# Side-chain requirements of a minibinder against a bacterial CheW-like protein

The target is a bacterial CheW-like domain-containing protein.

Target sequence: MTGEADSAAIATPPSGSRFILAQLDRLTLVFPANLVAETLLIERSQILPIPFYSSVVLGCIHHAGQLVPLVVTDALFGISSPLTKERLTVVRLGEQAQKFAGVGLVVERFLSSQTSEQLPAEIFNSDLYFPATESDATLKLFRTQLLSDELFLPQRWAASTSRS

Starting minibinder sequence: MSSSSKLMSALLRRFFKELLKEVRKQEKRGGLSESEREFLRHLREVLERALEEDEEEERRERRRRR

In silico complex, binder last:
């Protein structure tokens, strides 16, 4: 008897799988490298603001002949962080992200690239992990389920005056 | 022929099309400041170009499969 509601059966990644670690305040997001098309360092002045949508969508940029919408990734986790830097770090999602391919996720900075063996196995079995060391950082595996189609629906009542 | 990476996803195509629709609607409203009008015009032009390029790429993809 197989209980297919077995959440403990979340697939362990293949040996040697690579992950990109990026910082969000005290949270470290762990991106499977196969979801990432590239990482970008962009100038704040490149951002074309987008009115009428959730403030979680910061705007868009031109990159490699395409428009890339930018998501304030901190906001997905309830982190309030002003975007005051002149240069922003962006994780652009690739084709393995399916419908979210091409979306740019704004993060604070890149930390490192690691293999699955270098990461605590617990992050693959749950949404949260406390670090095994004295570090303040909480590790969280990025999954496209953290994004919502709703971010990309127009909000007719949303005025751009509440954003800067 | 690597063509798959050049097309917008369905989600992003819908997103930019809906945004363009709203921008066009707002451009036609009265009471815009000069800076608001210029911003909306610029945004509209950027969106129109990006969606035109995406449509062209889709047509090229369709022909190659024939």
């Amino acid at each position: 008897m197989t209980g297919e509601a077995d959440s403990a059966a979340i697939a362990t990644p293949p040996s040697g799988s690579r992950f990109i670690l990026a910082q969000l305040d005290r949270l470290t997001l762990v991106f499977p490298a196969n979801l990432v098309a590239e990482t970008l360092l962009i100038e704040r002045s490149q951002i074309l603001p987008i009115p009428f949508y959730s403030s979680v969508v910061l705007g868009c940029i031109h990159h490699a002949g395409q428009l890339v919408p930018l998501v304030v990734t901190d906001a997905l986790f309830g982190i309030s962080s002003p975007l005051t830097k002149e240069r922003l770090t962006v994780v652009r999602l690739g084709e393995q992200a399916q419908k979210f391919a091409g979306v740019g996720l704004v993060v604070e900075r890149f930390l490192s690239s690691q293999t699955s063996e270098q990461l605590p196995a617990e992050i693959f079995n749950s949404d949260l992990y406390f670090p095994a060391t004295e570090s303040d950082a909480t590790l969280k595996l990025f999954r496209t389920q953290l994004l919502s189609d709703e971010l990309f629906l127009p909000q007719r009542w949303a005025a751009s005056t509440s954003r800067s | 022929m690597s063509s798959s990476s050049k097309l917008m996803s369905a989600l992003l195509r819908r997103f930019f099309k809906e945004l363009l629709k709203e921008v066009r609607k707002q451009e036609k409203r009265g009471g815009l400041s000069e800076s608001e009008r210029e911003f909306l015009r610029h945004l509209r032009e950027v969106l129109e170009r990006a969606l035109e390029e995406d449509e062209e790429e889709e047509r090229r993809e369709r022909r190659r499969r024939r």

All structures and outcomes described here are computed predictions, and none has been checked by experiment.

## The binding face of helix 1

The first design introduces L7S+L12E into the starting sequence, which serves as the template, and is predicted to bind much more weakly. In the template, binder L7 lies in the N-terminal loop and only grazes target Q66, whereas L12, in helix 1, rests against target P69 and G102. The edited binder cannot be placed on the target with confidence, so its contacts are unknown. A plausible cause is the glutamate, whose charge would have to shed water to occupy a largely nonpolar site, although the loss of leucine at position 7 may also contribute.

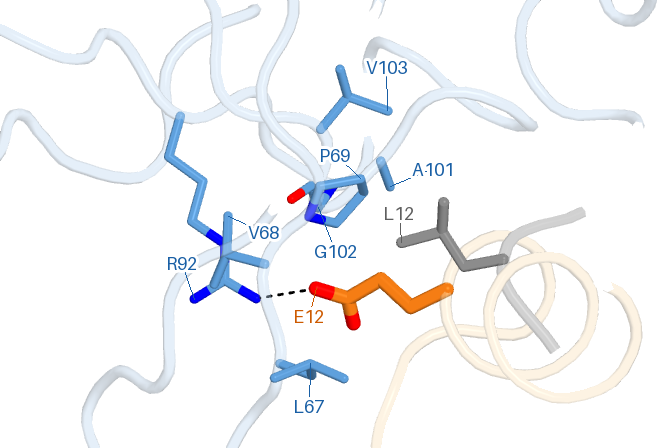
The L12E edit, with the old side chain in gray, the new one in orange and target residues, including P69, G102 and V103, in blue. Dashes in these pictures mark polar contacts in a single prediction; the text goes by what most predictions agree on, which may be fewer bonds.

The pair L19F+V23F, further along helix 1, also gives much weaker predicted binding than the template. Binder L19 normally sits against target I50, F52 and Y53, while V23 makes only glancing contact with F52. With both phenylalanines present, no reliable binding mode emerges. The edits preserve hydrophobic character, which suggests that the difficulty lies in the size or shape of one or both rings.

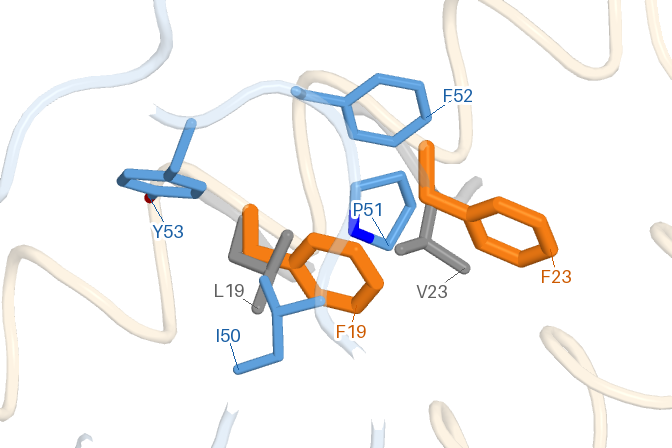
The L19F+V23F edits beside target I50, P51, F52 and Y53.

## The surface around target L67

With the single edit V46L, in helix 2, the binder is predicted to bind more weakly. The valine contacts target L48 and L67, while the leucine keeps L67 but exchanges L48 for H62. Its neighbours change too: binder L43 loses target L48 and P51, and binder F39 loses P51 while gaining L48. New contacts from binder L11 to target D149 and from binder F15 to target P69 do not make up the difference. The longer side chain appears to disturb the way helix 2 lies along the target loop that carries P51.

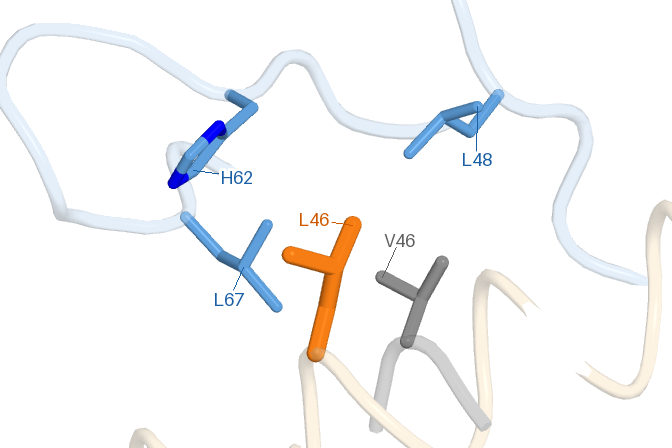
The V46L edit with target L48, H62 and L67.

The design carrying L11I+F16Y, both in helix 1, is predicted to bind much more weakly than the template. Binder I11 retains the leucine's contacts with target K99, F100 and F152 and adds D149. Binder Y16 stays against target L67 and forms a hydrogen bond to its backbone, but loses the contact that phenylalanine makes with P69. Elsewhere, binder S9 gains a hydrogen bond to the backbone of target A101, and binder F15 reaches target P69. These contacts do not readily explain so large a loss. Burying a hydroxyl group or placing a β-branched residue in the helix could each carry a cost, but the two effects cannot be separated here.

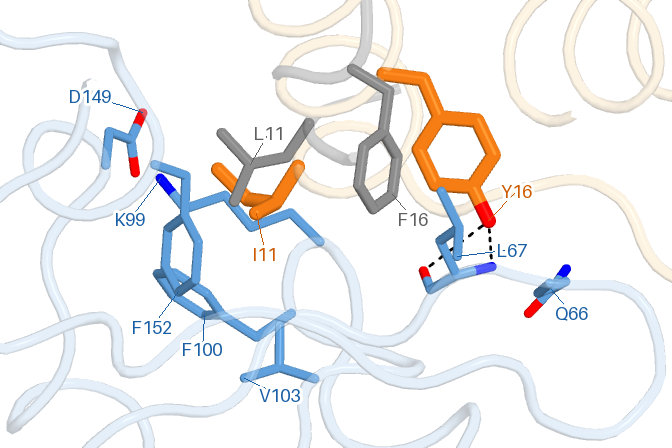
The L11I+F16Y edits among target residues including L67, K99, F100, D149 and F152.

On its own, F16R weakens predicted binding by a large margin. The template's phenylalanine covers target L67 and P69, and the arginine variant has no dependable placement on the target. Arginine replaces a flat, nonpolar ring with a flexible chain ending in a charge, a poor match for leucine and proline. Taken with the tyrosine design, this suggests that position 16 has little tolerance for polar groups.

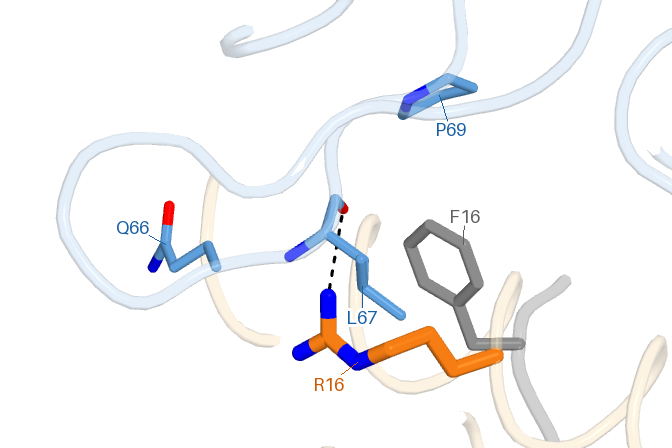
The F16R edit next to target Q66, L67 and P69.

## The N-terminal loop and the middle of helix 1

Combining a loop edit with a helix edit, S9N+F15W is predicted to bind far more weakly. In the template, binder S9 lies against target K99 and hydrogen bonds to its backbone. Binder F15 fits among target I50, Y53 and F152, and its own backbone forms a hydrogen bond with Y53. The edited complex is too uncertain to show what becomes of these interactions. Both replacements are larger than the residues they displace, so crowding at either site is a reasonable inference.

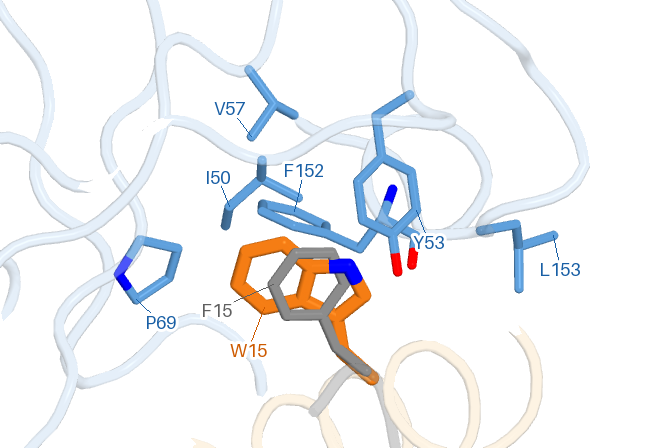
The F15W edit with target residues including I50, Y53, P69 and F152.

For F15L+L19Y, the prediction is again much weaker binding. These edits remove an aromatic ring at binder position 15 and add one a helical turn later, where both original residues share target I50 and Y53. No trustworthy arrangement of the complex results. Moving the bulk along the helix apparently fails to preserve the fit, although either edit alone might account for the loss.

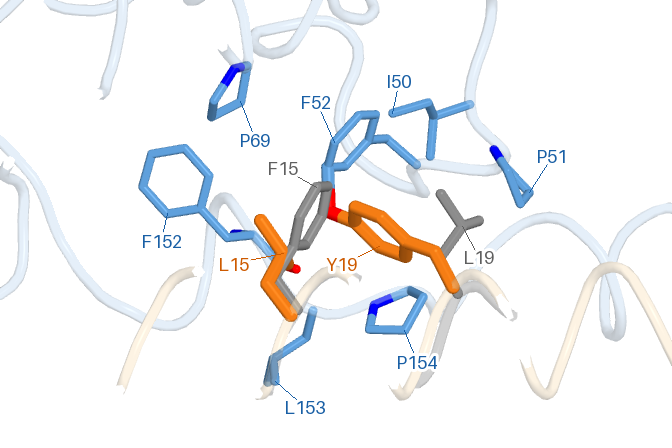
The F15L+L19Y edits near target I50, P51, F52, P69 and F152.

The loop edit S9W yields a design that is expected to bind much more weakly than the template. Its position on the target is unresolved, but the edit necessarily removes the serine hydroxyl that bonds to the backbone of target K99. It also puts the largest side chain where a very small one approaches the target's main chain. Because this edit is made alone, it shows that position 9 is sensitive in its own right, probably for both size and hydrogen-bond geometry.

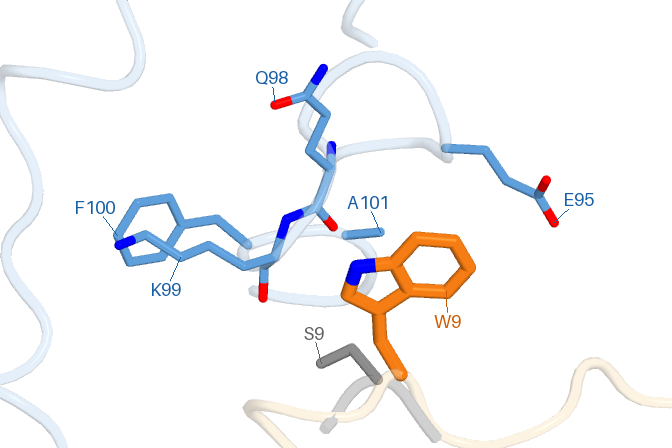
The S9W edit beside target E95, Q98, K99, F100 and A101.

With E18D, in helix 1, the binder is predicted to bind more tightly, and this design becomes the template. Binder E18 lies at the edge of the interface, brushing target Y53 and P154, and the aspartate keeps only the light contact with Y53. The contacts therefore offer no clear explanation for the gain. One possibility is that a shorter, less flexible side chain carries the same charge with less interference at the rim.

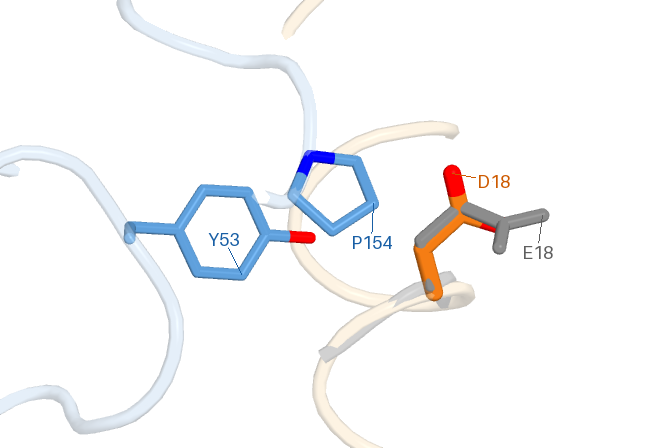
The E18D edit with target Y53 and P154.

## Helix 2 and the margins of the interface

Added to the template that now carries D18, L11M+F39I is predicted to bind more weakly. Methionine at binder position 11 touches the same target residues as leucine, namely K99, F100 and F152. In helix 2, binder F39 lies against target P49 and P51, whereas I39 makes no lasting contact, although binder L40 now reaches target F52. Aromatic rings stack well against prolines, so losing that interaction is the more visible explanation. A contribution from the methionine cannot be excluded.

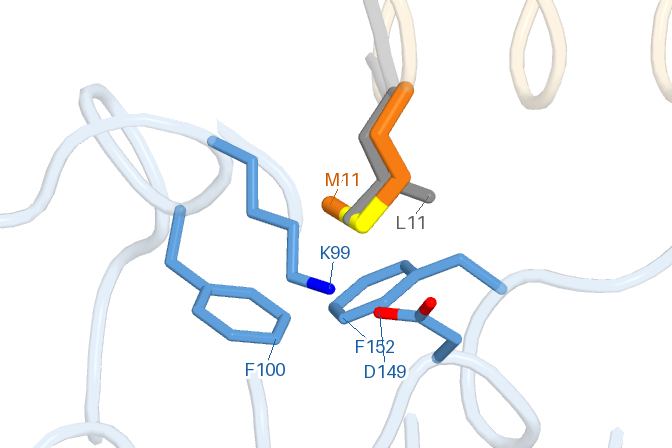
The L11M edit among target K99, F100, D149 and F152.

Much weaker binding is predicted for L47P, another edit in helix 2. The binder's leucine only skims target L67, and the proline makes fuller contact with it. In helix 1, the backbones of F15 and L19 gain hydrogen bonds to target Y53 relative to the current template, and F15 gains target P69, while binder L12 loses target V103. The cost probably lies less in these contacts than in the binder's fold, since proline lacks the amide hydrogen that a helix needs and tends to bend or break it.

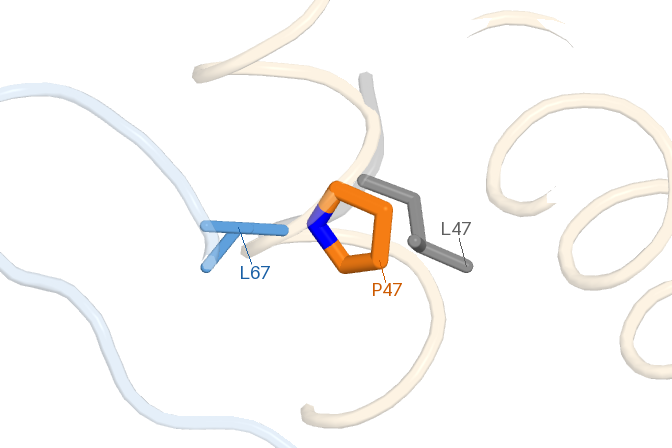
The L47P edit beside target L67.

The design with M8F+Q26E is predicted to bind more tightly, and both edits join E18D in the template. In the N-terminal loop, binder M8 has no persistent partner, whereas F8 settles against target L67, adding nonpolar cover to a residue already contacted by both helices. Binder E26, in helix 1, keeps the glutamine's contact with target F52. The backbone of binder L19 also gains a hydrogen bond to target Y53, and binder E22 comes against target R156. The new ring may supply the improvement, and extra negative charge on a helix that passes this arginine may help, but neither edit is examined alone.

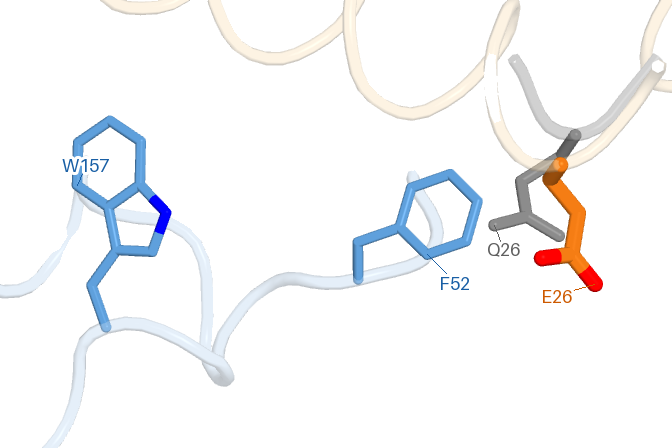
The Q26E edit with target F52 and W157.

## Helix 1 beside target Y53 and W157

Against the updated template, F15W+V46A is predicted to bind far more weakly. It enlarges the binder residue that sits among target I50, Y53 and F152 and shrinks the one that meets target L48 and L67. The resulting complex cannot be modelled with confidence. Tryptophan at position 15 again accompanies a large loss, consistent with overfilling the site, but the alanine could also leave helix 2 poorly supported.

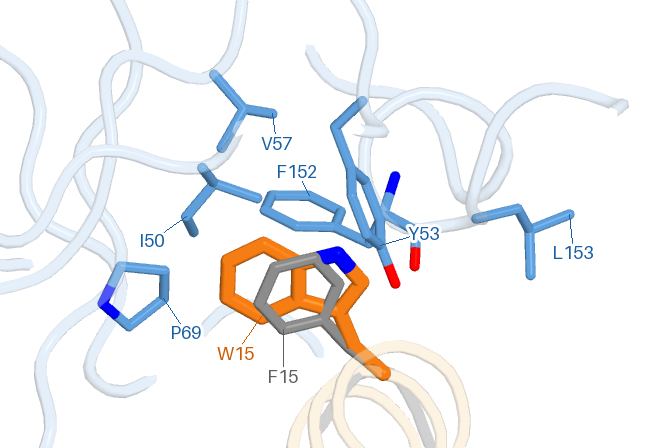
The F15W edit surrounded by target I50, Y53, V57, P69, F152 and L153.

The single edit F15M leaves predicted binding essentially unchanged, and the template keeps its phenylalanine. Methionine retains target Y53 and F152, trades I50 for P69, and forms a hydrogen bond from its backbone to Y53 as the corresponding bond from binder L19 disappears. At the rim, binder D18 gains target P154, while binder E22 leaves target R156 and hydrogen bonds to W157. An aromatic ring thus seems dispensable at position 15 when a flexible, nonpolar side chain can adapt to the same space.

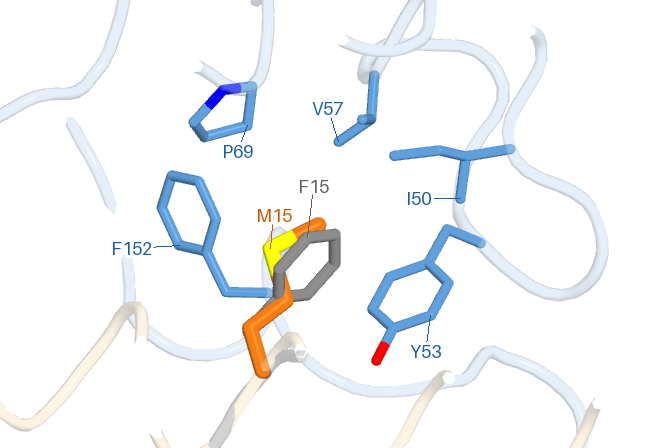
The F15M edit with target I50, Y53, V57, P69 and F152.

A design carrying L12M+L19Y is predicted to bind much more weakly. Binder M12 keeps target P69, V103 and F152 but loses G102. Binder Y19 preserves the leucine's interactions with target I50 and Y53, adds F52, and hydrogen bonds to the backbone of P49. Although binder F15 gains target P69, losses are spread across the interface: the backbone of binder S5 no longer bonds to target Q66, and binder E22 and L43 part from target R156 and L48, respectively. The tyrosine may gain its local contacts at the expense of the overall fit. Every design with an aromatic residue at position 19 fares poorly, though each also contains a second edit.

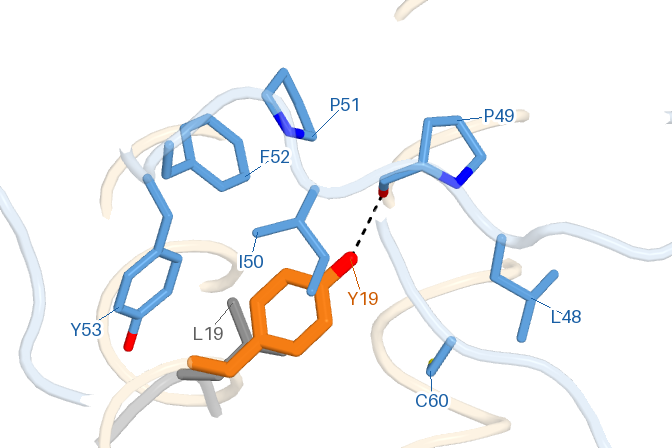
The L19Y edit beside target residues including P49, I50, F52 and Y53.

With K21R, the binder is predicted to bind about as tightly as the template, and the edit is not carried forward. Binder K21 has no stable contact with the target, whereas the arginine lies against target W157, a pairing that suits its flat, charged end. Binder D18 also gains target P154, but binder E22 loses target R156. These changes at the rim may simply offset one another.

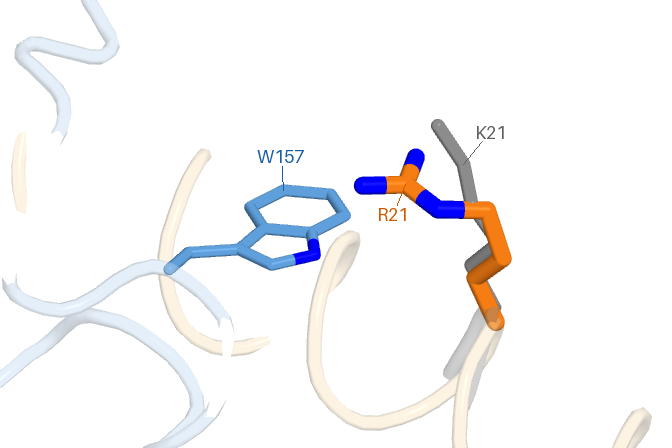
The K21R edit next to target W157.

## The interface as a whole

The best design overall carries M8F+E18D+Q26E. It is predicted to bind much more tightly than the starting minibinder, and its interface is modelled with confidence.

Final sequence: MSSSSKLFSALLRRFFKDLLKEVRKEEKRGGLSESEREFLRHLREVLERALEEDEEEERRERRRRR

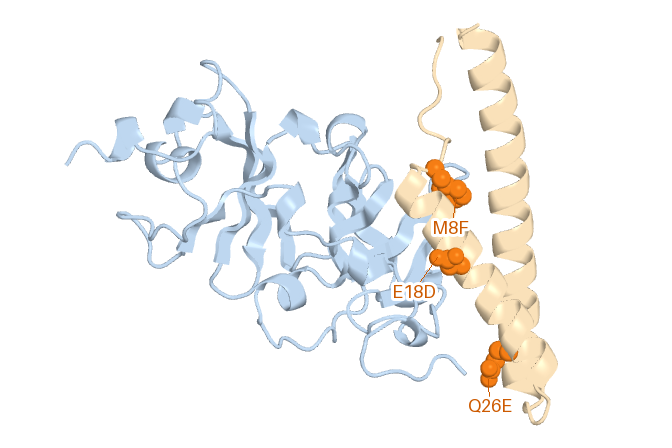
The final complex, with the target in pale blue, the binder in pale orange and the side chains that differ from the start as orange spheres.

The predictions favor a closely fitted, nonpolar face on helix 1. Binder L11 meets target K99, F100 and F152, L12 and F16 cover the surface around target P69, and F15 and L19 share target I50 and Y53. Position 16 does best with phenylalanine, position 15 accepts phenylalanine or methionine, and leucine remains the supported choice at positions 11, 12 and 19. On helix 2, the favored arrangement keeps F39 against target P49 and P51, L43 against target L48 and P51, and the compact V46 against target L48 and L67.

Around this core, the predictions favor a small serine at binder position 9 to bond with the backbone of target K99. The gains come from the margins, through aspartate at position 18 and the combination of phenylalanine at 8 with glutamate at 26, in a design where binder E22 forms a salt bridge with target R156. The predictions argue against arginine at 16, tryptophan at 9, leucine at 46 and proline at 47. Less directly, because the evidence comes from paired edits, they also discourage charge at 12, tryptophan at 15, aromatic rings at 19 and removal of the ring at 39.